An antibody Fv against a PNKP phosphatase domain

Let us begin with the surface the antibody covered: a mostly helical patch where tyrosine, leucine and valine side chains lay among charged residues. It belonged to a polynucleotide kinase PNKP phosphatase domain-containing protein from unclassified Gammaproteobacteria. Every structure and binding effect here was computed, not measured.

The target sequence was: MANIILCDIDGTVANNDHRQHFLEGKKDWDGFFSELVNDLPIQTIIDKVIQEQVSDKEIVFLTGRPERYRYSTTLWLKEHFDFDFKLLMRNDGDQRNKLEIKKEIFEKNFKSDEIYCVFENDYELIKMWKELSLVTIEVNL

The starting antibody was: VH: EVQLLESGPGLVKPSQTLSLTCTVSGGSVSSRRYFWSWIRQHPGKGLEWIGYIFYRGFAFYNPSLKSRVAMSVDTSKNQFSLTLSSVTAADTAVYYCARTTVLVPLLDIWGQGTLVTVSS VL: DIQMTQSPSSLSASVGDRVTIACRASQSVSYLVNWYQQKPGKAPKLLIYAMDTLQSGVPSRFSGSGSGTDFTLTISSVRPEDFATYFCQQGRDITLTFGQGTKVDIK

Co-folded model of the target and the binder:
Amino acid sequence: MANIILCDIDGTVANNDHRQHFLEGKKDWDGFFSELVNDLPIQTIIDKVIQEQVSDKEIVFLTGRPERYRYSTTLWLKEHFDFDFKLLMRNDGDQRNKLEIKKEIFEKNFKSDEIYCVFENDYELIKMWKELSLVTIEVNL
Amino acid sequence: EVQLLESGPGLVKPSQTLSLTCTVSGGSVSSRRYFWSWIRQHPGKGLEWIGYIFYRGFAFYNPSLKSRVAMSVDTSKNQFSLTLSSVTAADTAVYYCARTTVLVPLLDIWGQGTLVTVSS
Amino acid sequence: DIQMTQSPSSLSASVGDRVTIACRASQSVSYLVNWYQQKPGKAPKLLIYAMDTLQSGVPSRFSGSGSGTDFTLTISSVRPEDFATYFCQQGRDITLTFGQGTKVDIK
């Protein structure tokens, strides 16, 4: 039964342009993530996620953000989404690229036939989701 | 140096609405880095978090109080406020305002507290 | 909600004693526990955050330890100004919850 919506955060529902300057030159990842509660919502995509959430579909946010930012990420999501959700994140200290992380989290938590759709903006991740035969809603930003 | 000060009536009758205001000095209630919290402490008991609010007006409340509580921010007065409706004697407590960081849920600056007694 | 349970609820100590206070969470909070000190008639004051990091101005006789569900606040050699009530607070969830408090009295 396909009742799960997987939803990416950065670049899909949250615009993080205002904090990109932390990654210019010597990367300041702590600074970059410290401002995430102030991300602008990508309201057109948020509205689409809400539209696809029909009759008790389960929303799972799947993000490359580290676990130590779960608190601030959850607050941002609760400001912009008025329903219950699950949040799956990268383990602290795991420096693998986001493709490897999201694939591992997916394989540990889901079967493909449980997934109603995936919202994603990253080209390589979109390719991966489609190779898994998942209905993928591409966010172009 | 940031300081917080609670103000409001010390005595409230049952079934009425308790209203408190916290004035922020030495900093801005419009900070992008802080949530603004209310906490209460019943006589001889521990601490109970009531809620926190962000300057944009987003608030998150203790589920046990959510149906009776509302918070707001007044950026022009550099204040944030609490209302608690339909009070009973069980709402008698010292009420504190406090500053909560947006990155880590800790309370690094507290007001001095104000006692609110709910009595006929 | 994550429940925080402190033990003991009170204890008596003499100046110079080593004091330990336990805090247990109903589910894992990783290392995300904060500790507060409250003296009579005063607001709580942050002592320790993220399990073991001392807030600025807090004496080194205070320390924190633990992980997962079990946490400890230690005062290595209690001083007269340390007789107070101590609260733990979990920092993992967006709903803030405190332990019920531990009163440390002079004896």

I will prefix heavy-chain residues with H: and light-chain residues with L:, leaving target residues bare. Numbering is sequential along each chain.

The first mutant combined H:Y52R and L:Y31S, and its predicted affinity was far lower than the start's. H:Tyr52 had rested against Leu75, while L:Tyr31 had grazed Arg68. The mutant could not be placed reliably, so its contacts offered no explanation.

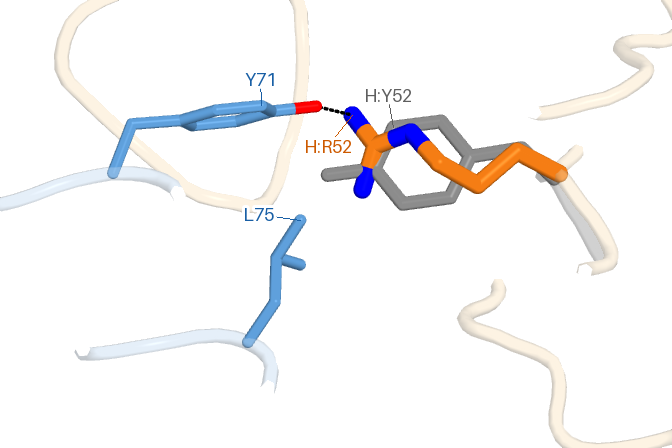
H:Y52R beside Tyr71 and Leu75, with the old side chain gray, the new one orange and target residues blue. The close-ups each come from a single predicted structure, whose polar contacts are dashed; the text counts only contacts that most of the models share.

With L:L32H, predicted affinity was higher, and this became the current lead. Neither leucine nor histidine touched the target consistently from this CDR-L1 position, leaving the gain unexplained.

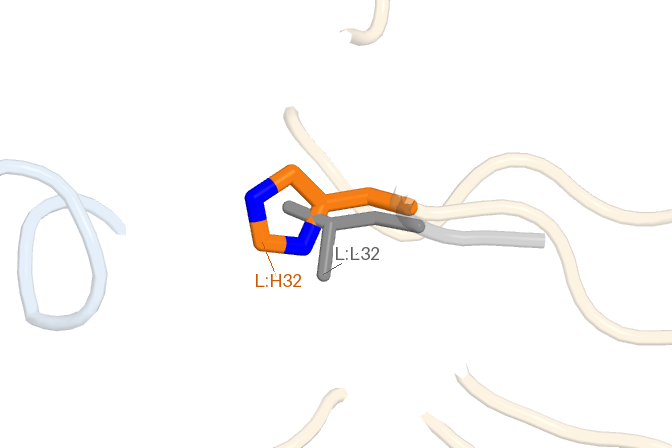
L:L32H, with no target residue near enough to draw.

Next came L:Y31K, L:R92Y and L:I94F, giving much lower predicted affinity than the current lead. L:Tyr31 had brushed Arg68 and Asp92, L:Arg92 had formed a salt bridge with Glu67, and L:Ile94 had nestled against Tyr71, Thr74, Leu75 and Lys78. No dependable bound structure emerged to show what replaced those contacts.

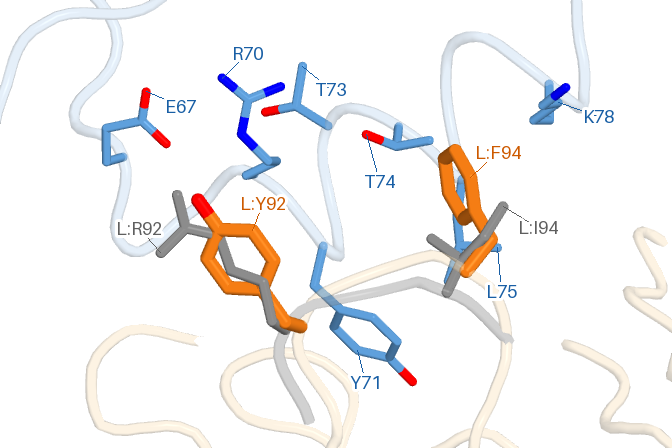
L:I94F and L:R92Y, overlaid on the earlier pose, near Glu67, Arg70, Tyr71 and Leu75.

Predicted affinity was also far lower for H:Y52F, H:F54W and L:I94L. The new side chains kept most of the old packing, although H:Phe52 lost Tyr71. Hydrogen bonds from the H:Arg32 backbone to Asn38 and the H:Thr101 backbone to Tyr71 also vanished, suggesting that even conservative substitutions could together shift the fit.

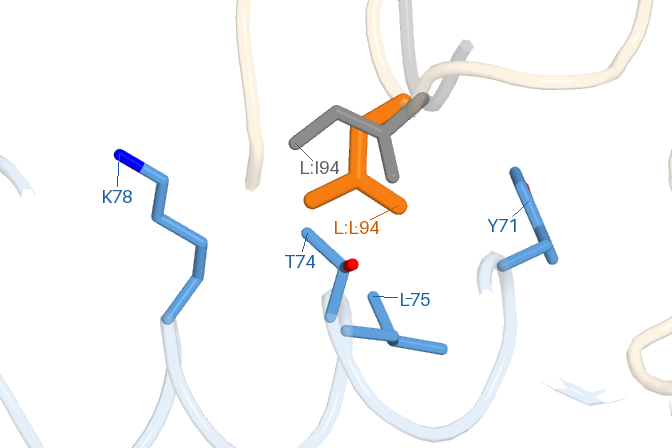
L:I94L among Tyr71, Thr74, Leu75 and Lys78.

The mutant carrying H:Y52I, H:F58N and H:V102A had higher predicted affinity, and all three were carried forward. In CDR-H2, H:Ile52 kept Tyr71 but released Leu75, and H:Asn58 merely grazed Glu79, where phenylalanine had covered Leu75, Lys78 and Glu79. In CDR-H3, H:Ala102 traded Val37 for Tyr69. Some neighbouring contacts went, but H:Arg32 reached His18, and H:Arg33 reached Phe22 and Ser34. Perhaps the smaller side chains collectively let CDR-H1 settle closer.

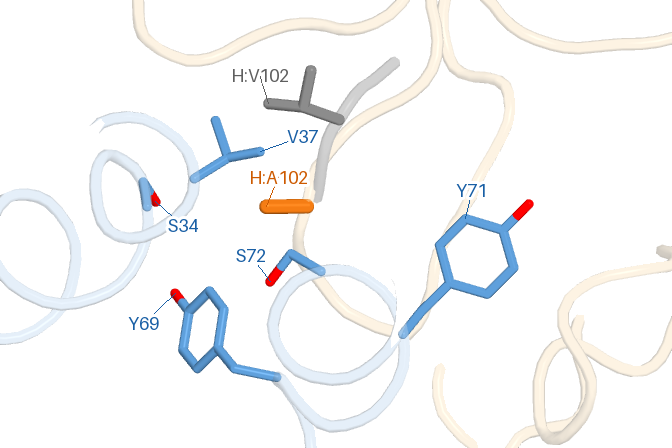
H:V102A with Ser34, Val37, Tyr69, Tyr71 and Ser72.

Pairing H:R56S with L:R92Y lowered predicted affinity. H:Ser56 lost the arginine's salt bridge to Glu79 and hydrogen bond to the Val37 backbone. L:Tyr92 still leaned on Arg70 but gave up the Glu67 salt bridge. New hydrogen bonds elsewhere apparently did not repay the lost charge pairing.

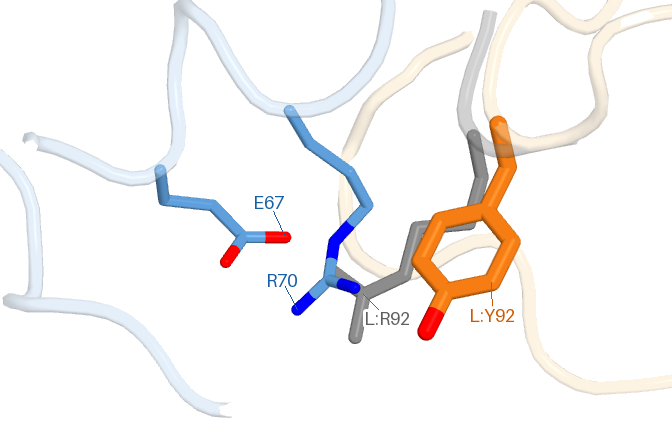
L:R92Y beside Glu67 and Arg70.

For H:R33K, H:F35L and L:Y31R, predicted affinity was much lower. In CDR-H1, H:Lys33 kept the charge but lost the Glu35 salt bridge, and H:Leu35 lost the ring's contacts with Val37, Ser72 and Leu75. L:Arg31 only skimmed Asp92, to which tyrosine had hydrogen-bonded. Any of these losses might have mattered.

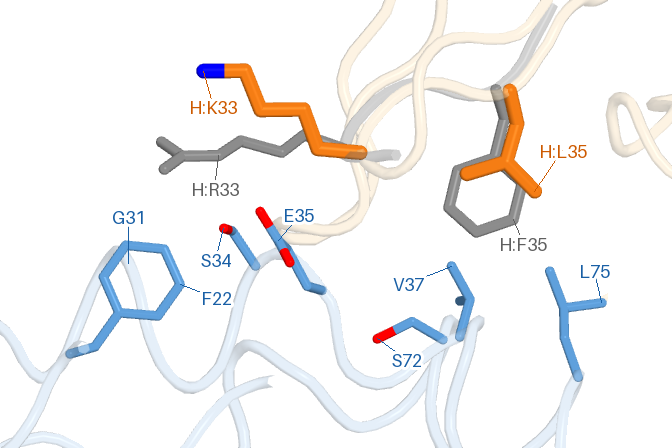
H:R33K and H:F35L near Phe22, Glu35, Val37, Ser72 and Leu75.

Together, H:F60Y and L:I94F left predicted affinity far lower. H:Tyr60 added hydrogen bonds to the backbone of Leu75 and Glu79, and L:Phe94 kept isoleucine's partners. Yet H:Arg33 parted from Phe22, H:Phe35 from Ser72 and H:Ala102 from Tyr69, so local gains may have cost the wider fit.

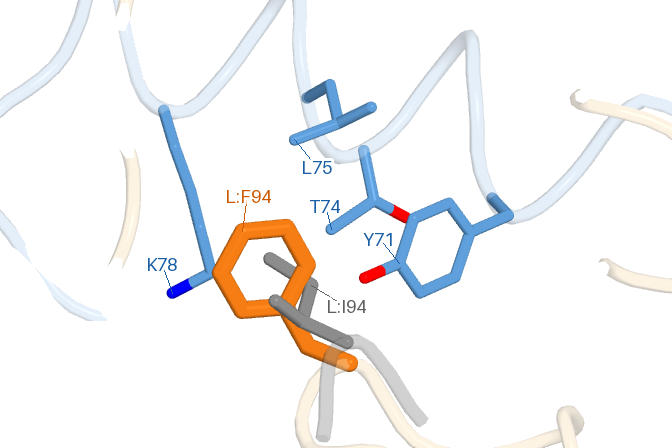
L:I94F against Tyr71, Thr74, Leu75 and Lys78.

H:Y55H left predicted affinity essentially unchanged and was not kept. Either ring made only glancing contact with Asn38 from CDR-H2.

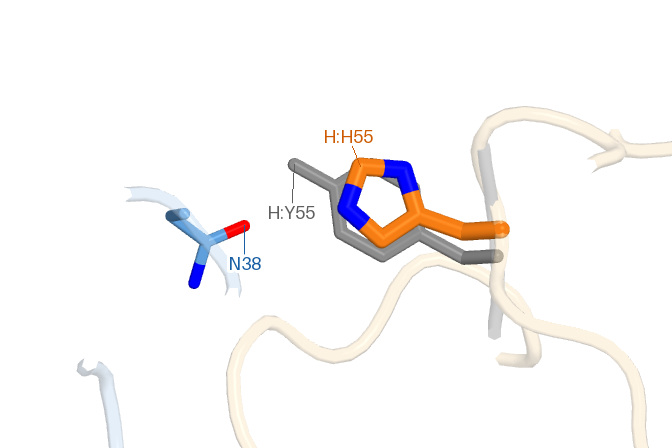
H:Y55H beside Asn38.

The combination of H:R33K, H:I52M and H:L103F gave much lower predicted affinity. H:Met52 gained Leu75, but H:Lys33 again missed Phe22 and Glu35, H:Phe103 lost Arg68, and the backbone hydrogen bond between H:Val104 and Arg68 disappeared. Arginine's broad, flat tip may have suited this site better than lysine's amine, though that substitution was never isolated.

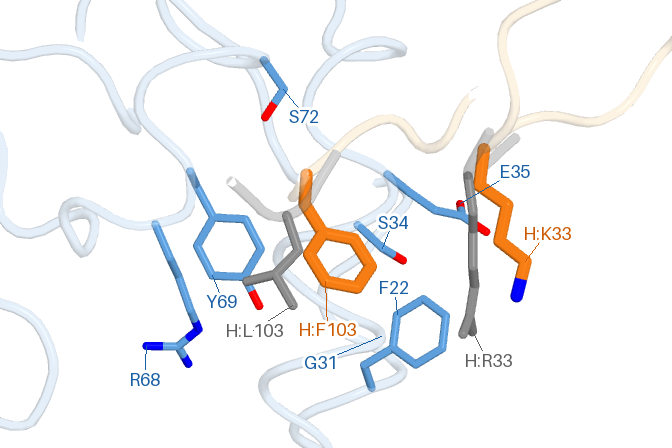
H:R33K and H:L103F near Phe22, Ser34, Glu35, Arg68 and Tyr69.

Predicted affinity was higher with H:T100V and H:V104L, both of which joined the current lead. H:Val100, like threonine, made no lasting target contact, and H:Leu104 preserved the backbone bond to Arg68. Between them, H:Ala102 gained packing against Ser34 and a backbone hydrogen bond to Ser72, hinting at a better-seated CDR-H3.

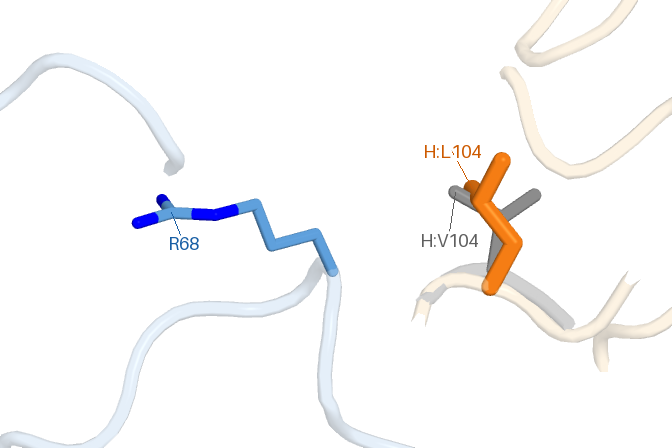
H:V104L beside Arg68.

After H:L103I, predicted affinity was about the same, so leucine stayed. Both isomers lay against Arg68 and Tyr69, which seemed indifferent to the branching.

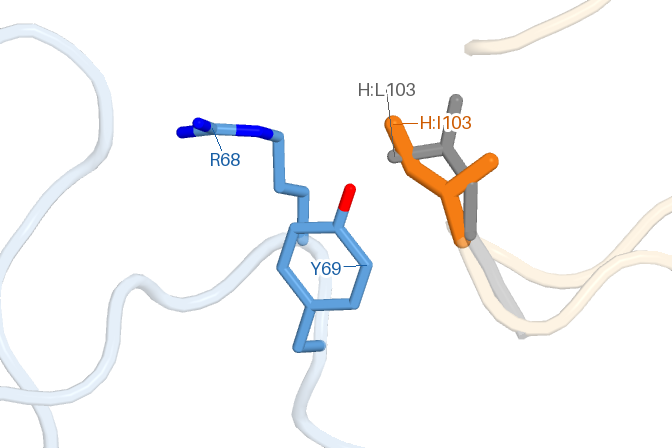
H:L103I with Arg68 and Tyr69.

Reversing a charge with H:R32E lowered predicted affinity. Arginine had hydrogen-bonded to His18 and formed a salt bridge with Glu35. Glutamate bonded to Asn38 but lost both of those interactions, probably turning attraction to Glu35 into repulsion.

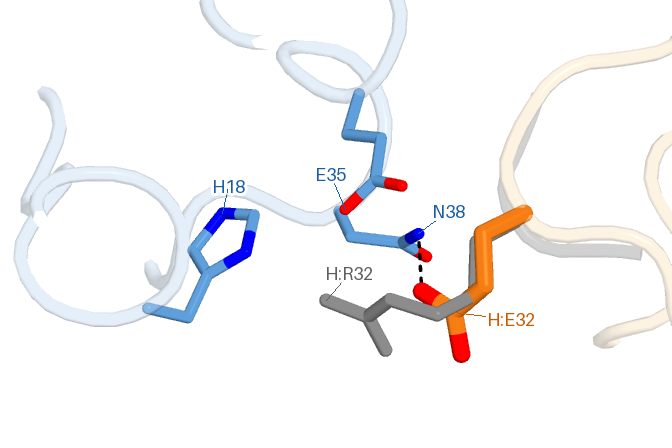
H:R32E near His18, Glu35 and Asn38.

The H:F35V mutant had far lower predicted affinity. Phenylalanine had spanned Val37, Ser72 and Leu75, whereas valine, like leucine earlier, held none of them. The smaller aliphatic side chains presumably lacked the ring's reach.

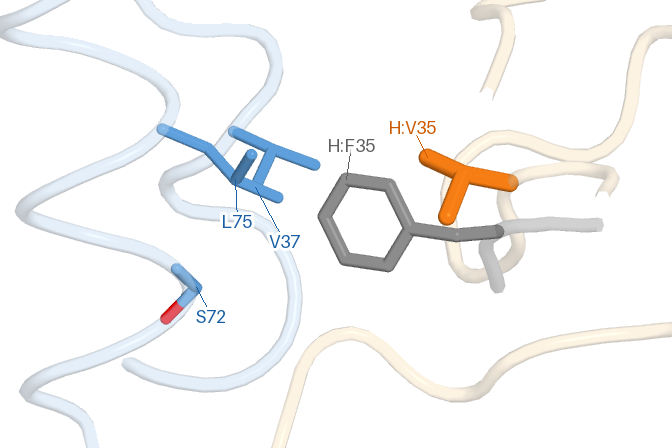
H:F35V with Val37, Ser72 and Leu75.

With H:A102K, predicted affinity was again much lower. Lysine kept the Ser72 bond and added one to the Ser34 backbone, but lost alanine's packing on Ser34 and Tyr69. H:Arg32 and H:Arg33 also shed contacts, as though the long side chain had pushed CDR-H1 away.

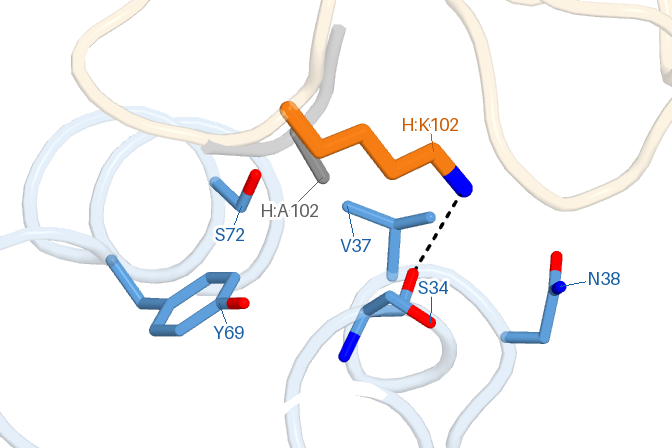
H:A102K among Ser34, Val37, Asn38, Tyr69 and Ser72.

Predicted affinity held steady with L:L96I, which was not adopted. Either CDR-L3 side chain rested on Tyr71, and the loss of nearby contacts with Arg68 and Lys78 had little apparent cost.

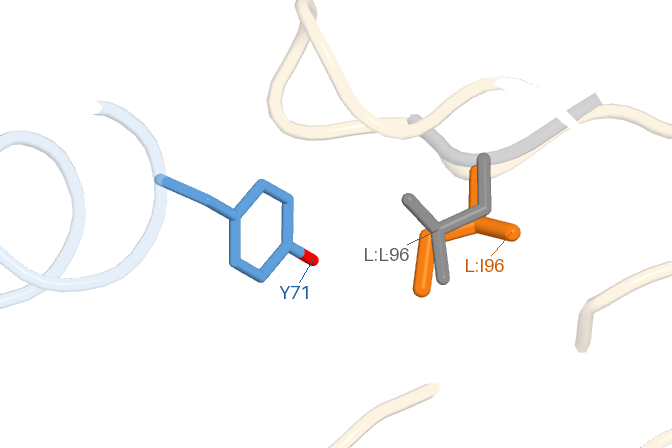
L:L96I beside Tyr71.

Combining H:N58R and L:I94F made little difference to predicted affinity, and the current lead stood. H:Arg58 exchanged a hydrogen bond to Glu79 for one to the Lys78 backbone and a salt bridge with Asp82, while H:Arg56 lost its bond to Val37. L:Phe94 retained isoleucine's contacts. Either both substitutions were tolerated or their effects cancelled.

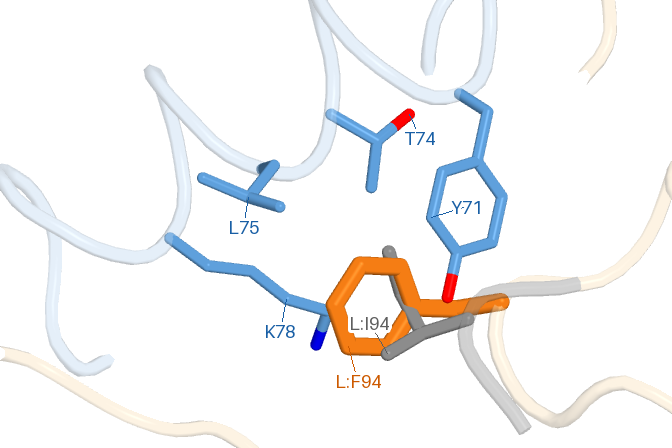
L:I94F near Tyr71, Thr74, Leu75 and Lys78.

The best design overall thus carried L:L32H, H:Y52I, H:F58N, H:T100V, H:V102A and H:V104L. Its interface was modelled with confidence, and its predicted affinity was far higher than the start's.

Its sequence was: VH: EVQLLESGPGLVKPSQTLSLTCTVSGGSVSSRRYFWSWIRQHPGKGLEWIGIIFYRGNAFYNPSLKSRVAMSVDTSKNQFSLTLSSVTAADTAVYYCARVTALLPLLDIWGQGTLVTVSS VL: DIQMTQSPSSLSASVGDRVTIACRASQSVSYHVNWYQQKPGKAPKLLIYAMDTLQSGVPSRFSGSGSGTDFTLTISSVRPEDFATYFCQQGRDITLTFGQGTKVDIK

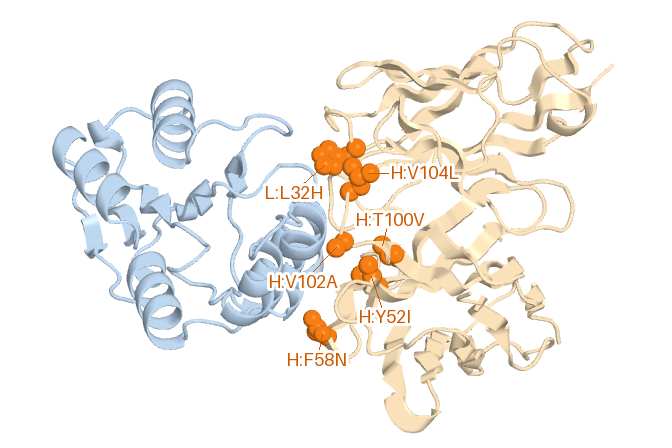
The final complex, with the target pale blue, the binder pale orange and substituted side chains as orange spheres.

So what did this target want? The predictions favored arginines facing its acidic residues: H:Arg32 and H:Arg33 at Glu35, H:Arg56 at Glu79, and L:Arg92 at Glu67, although only H:Arg32 was tested alone. They favored an aromatic ring at H:Phe35, in a design where aliphatic H:Ile52, L:Ile94 and L:Leu96 gathered around Tyr71. The preferred CDR-H3 had a small H:Ala102, leucine or isoleucine at H:103, and a backbone bond from H:Leu104 to Arg68.

The clearest things to avoid, by these predictions, were an acid at H:32, a small side chain at H:35 and a long, charged one at H:102. Added hydrogen bonds were no guarantee of higher predicted affinity when existing packing or salt bridges were lost along the way.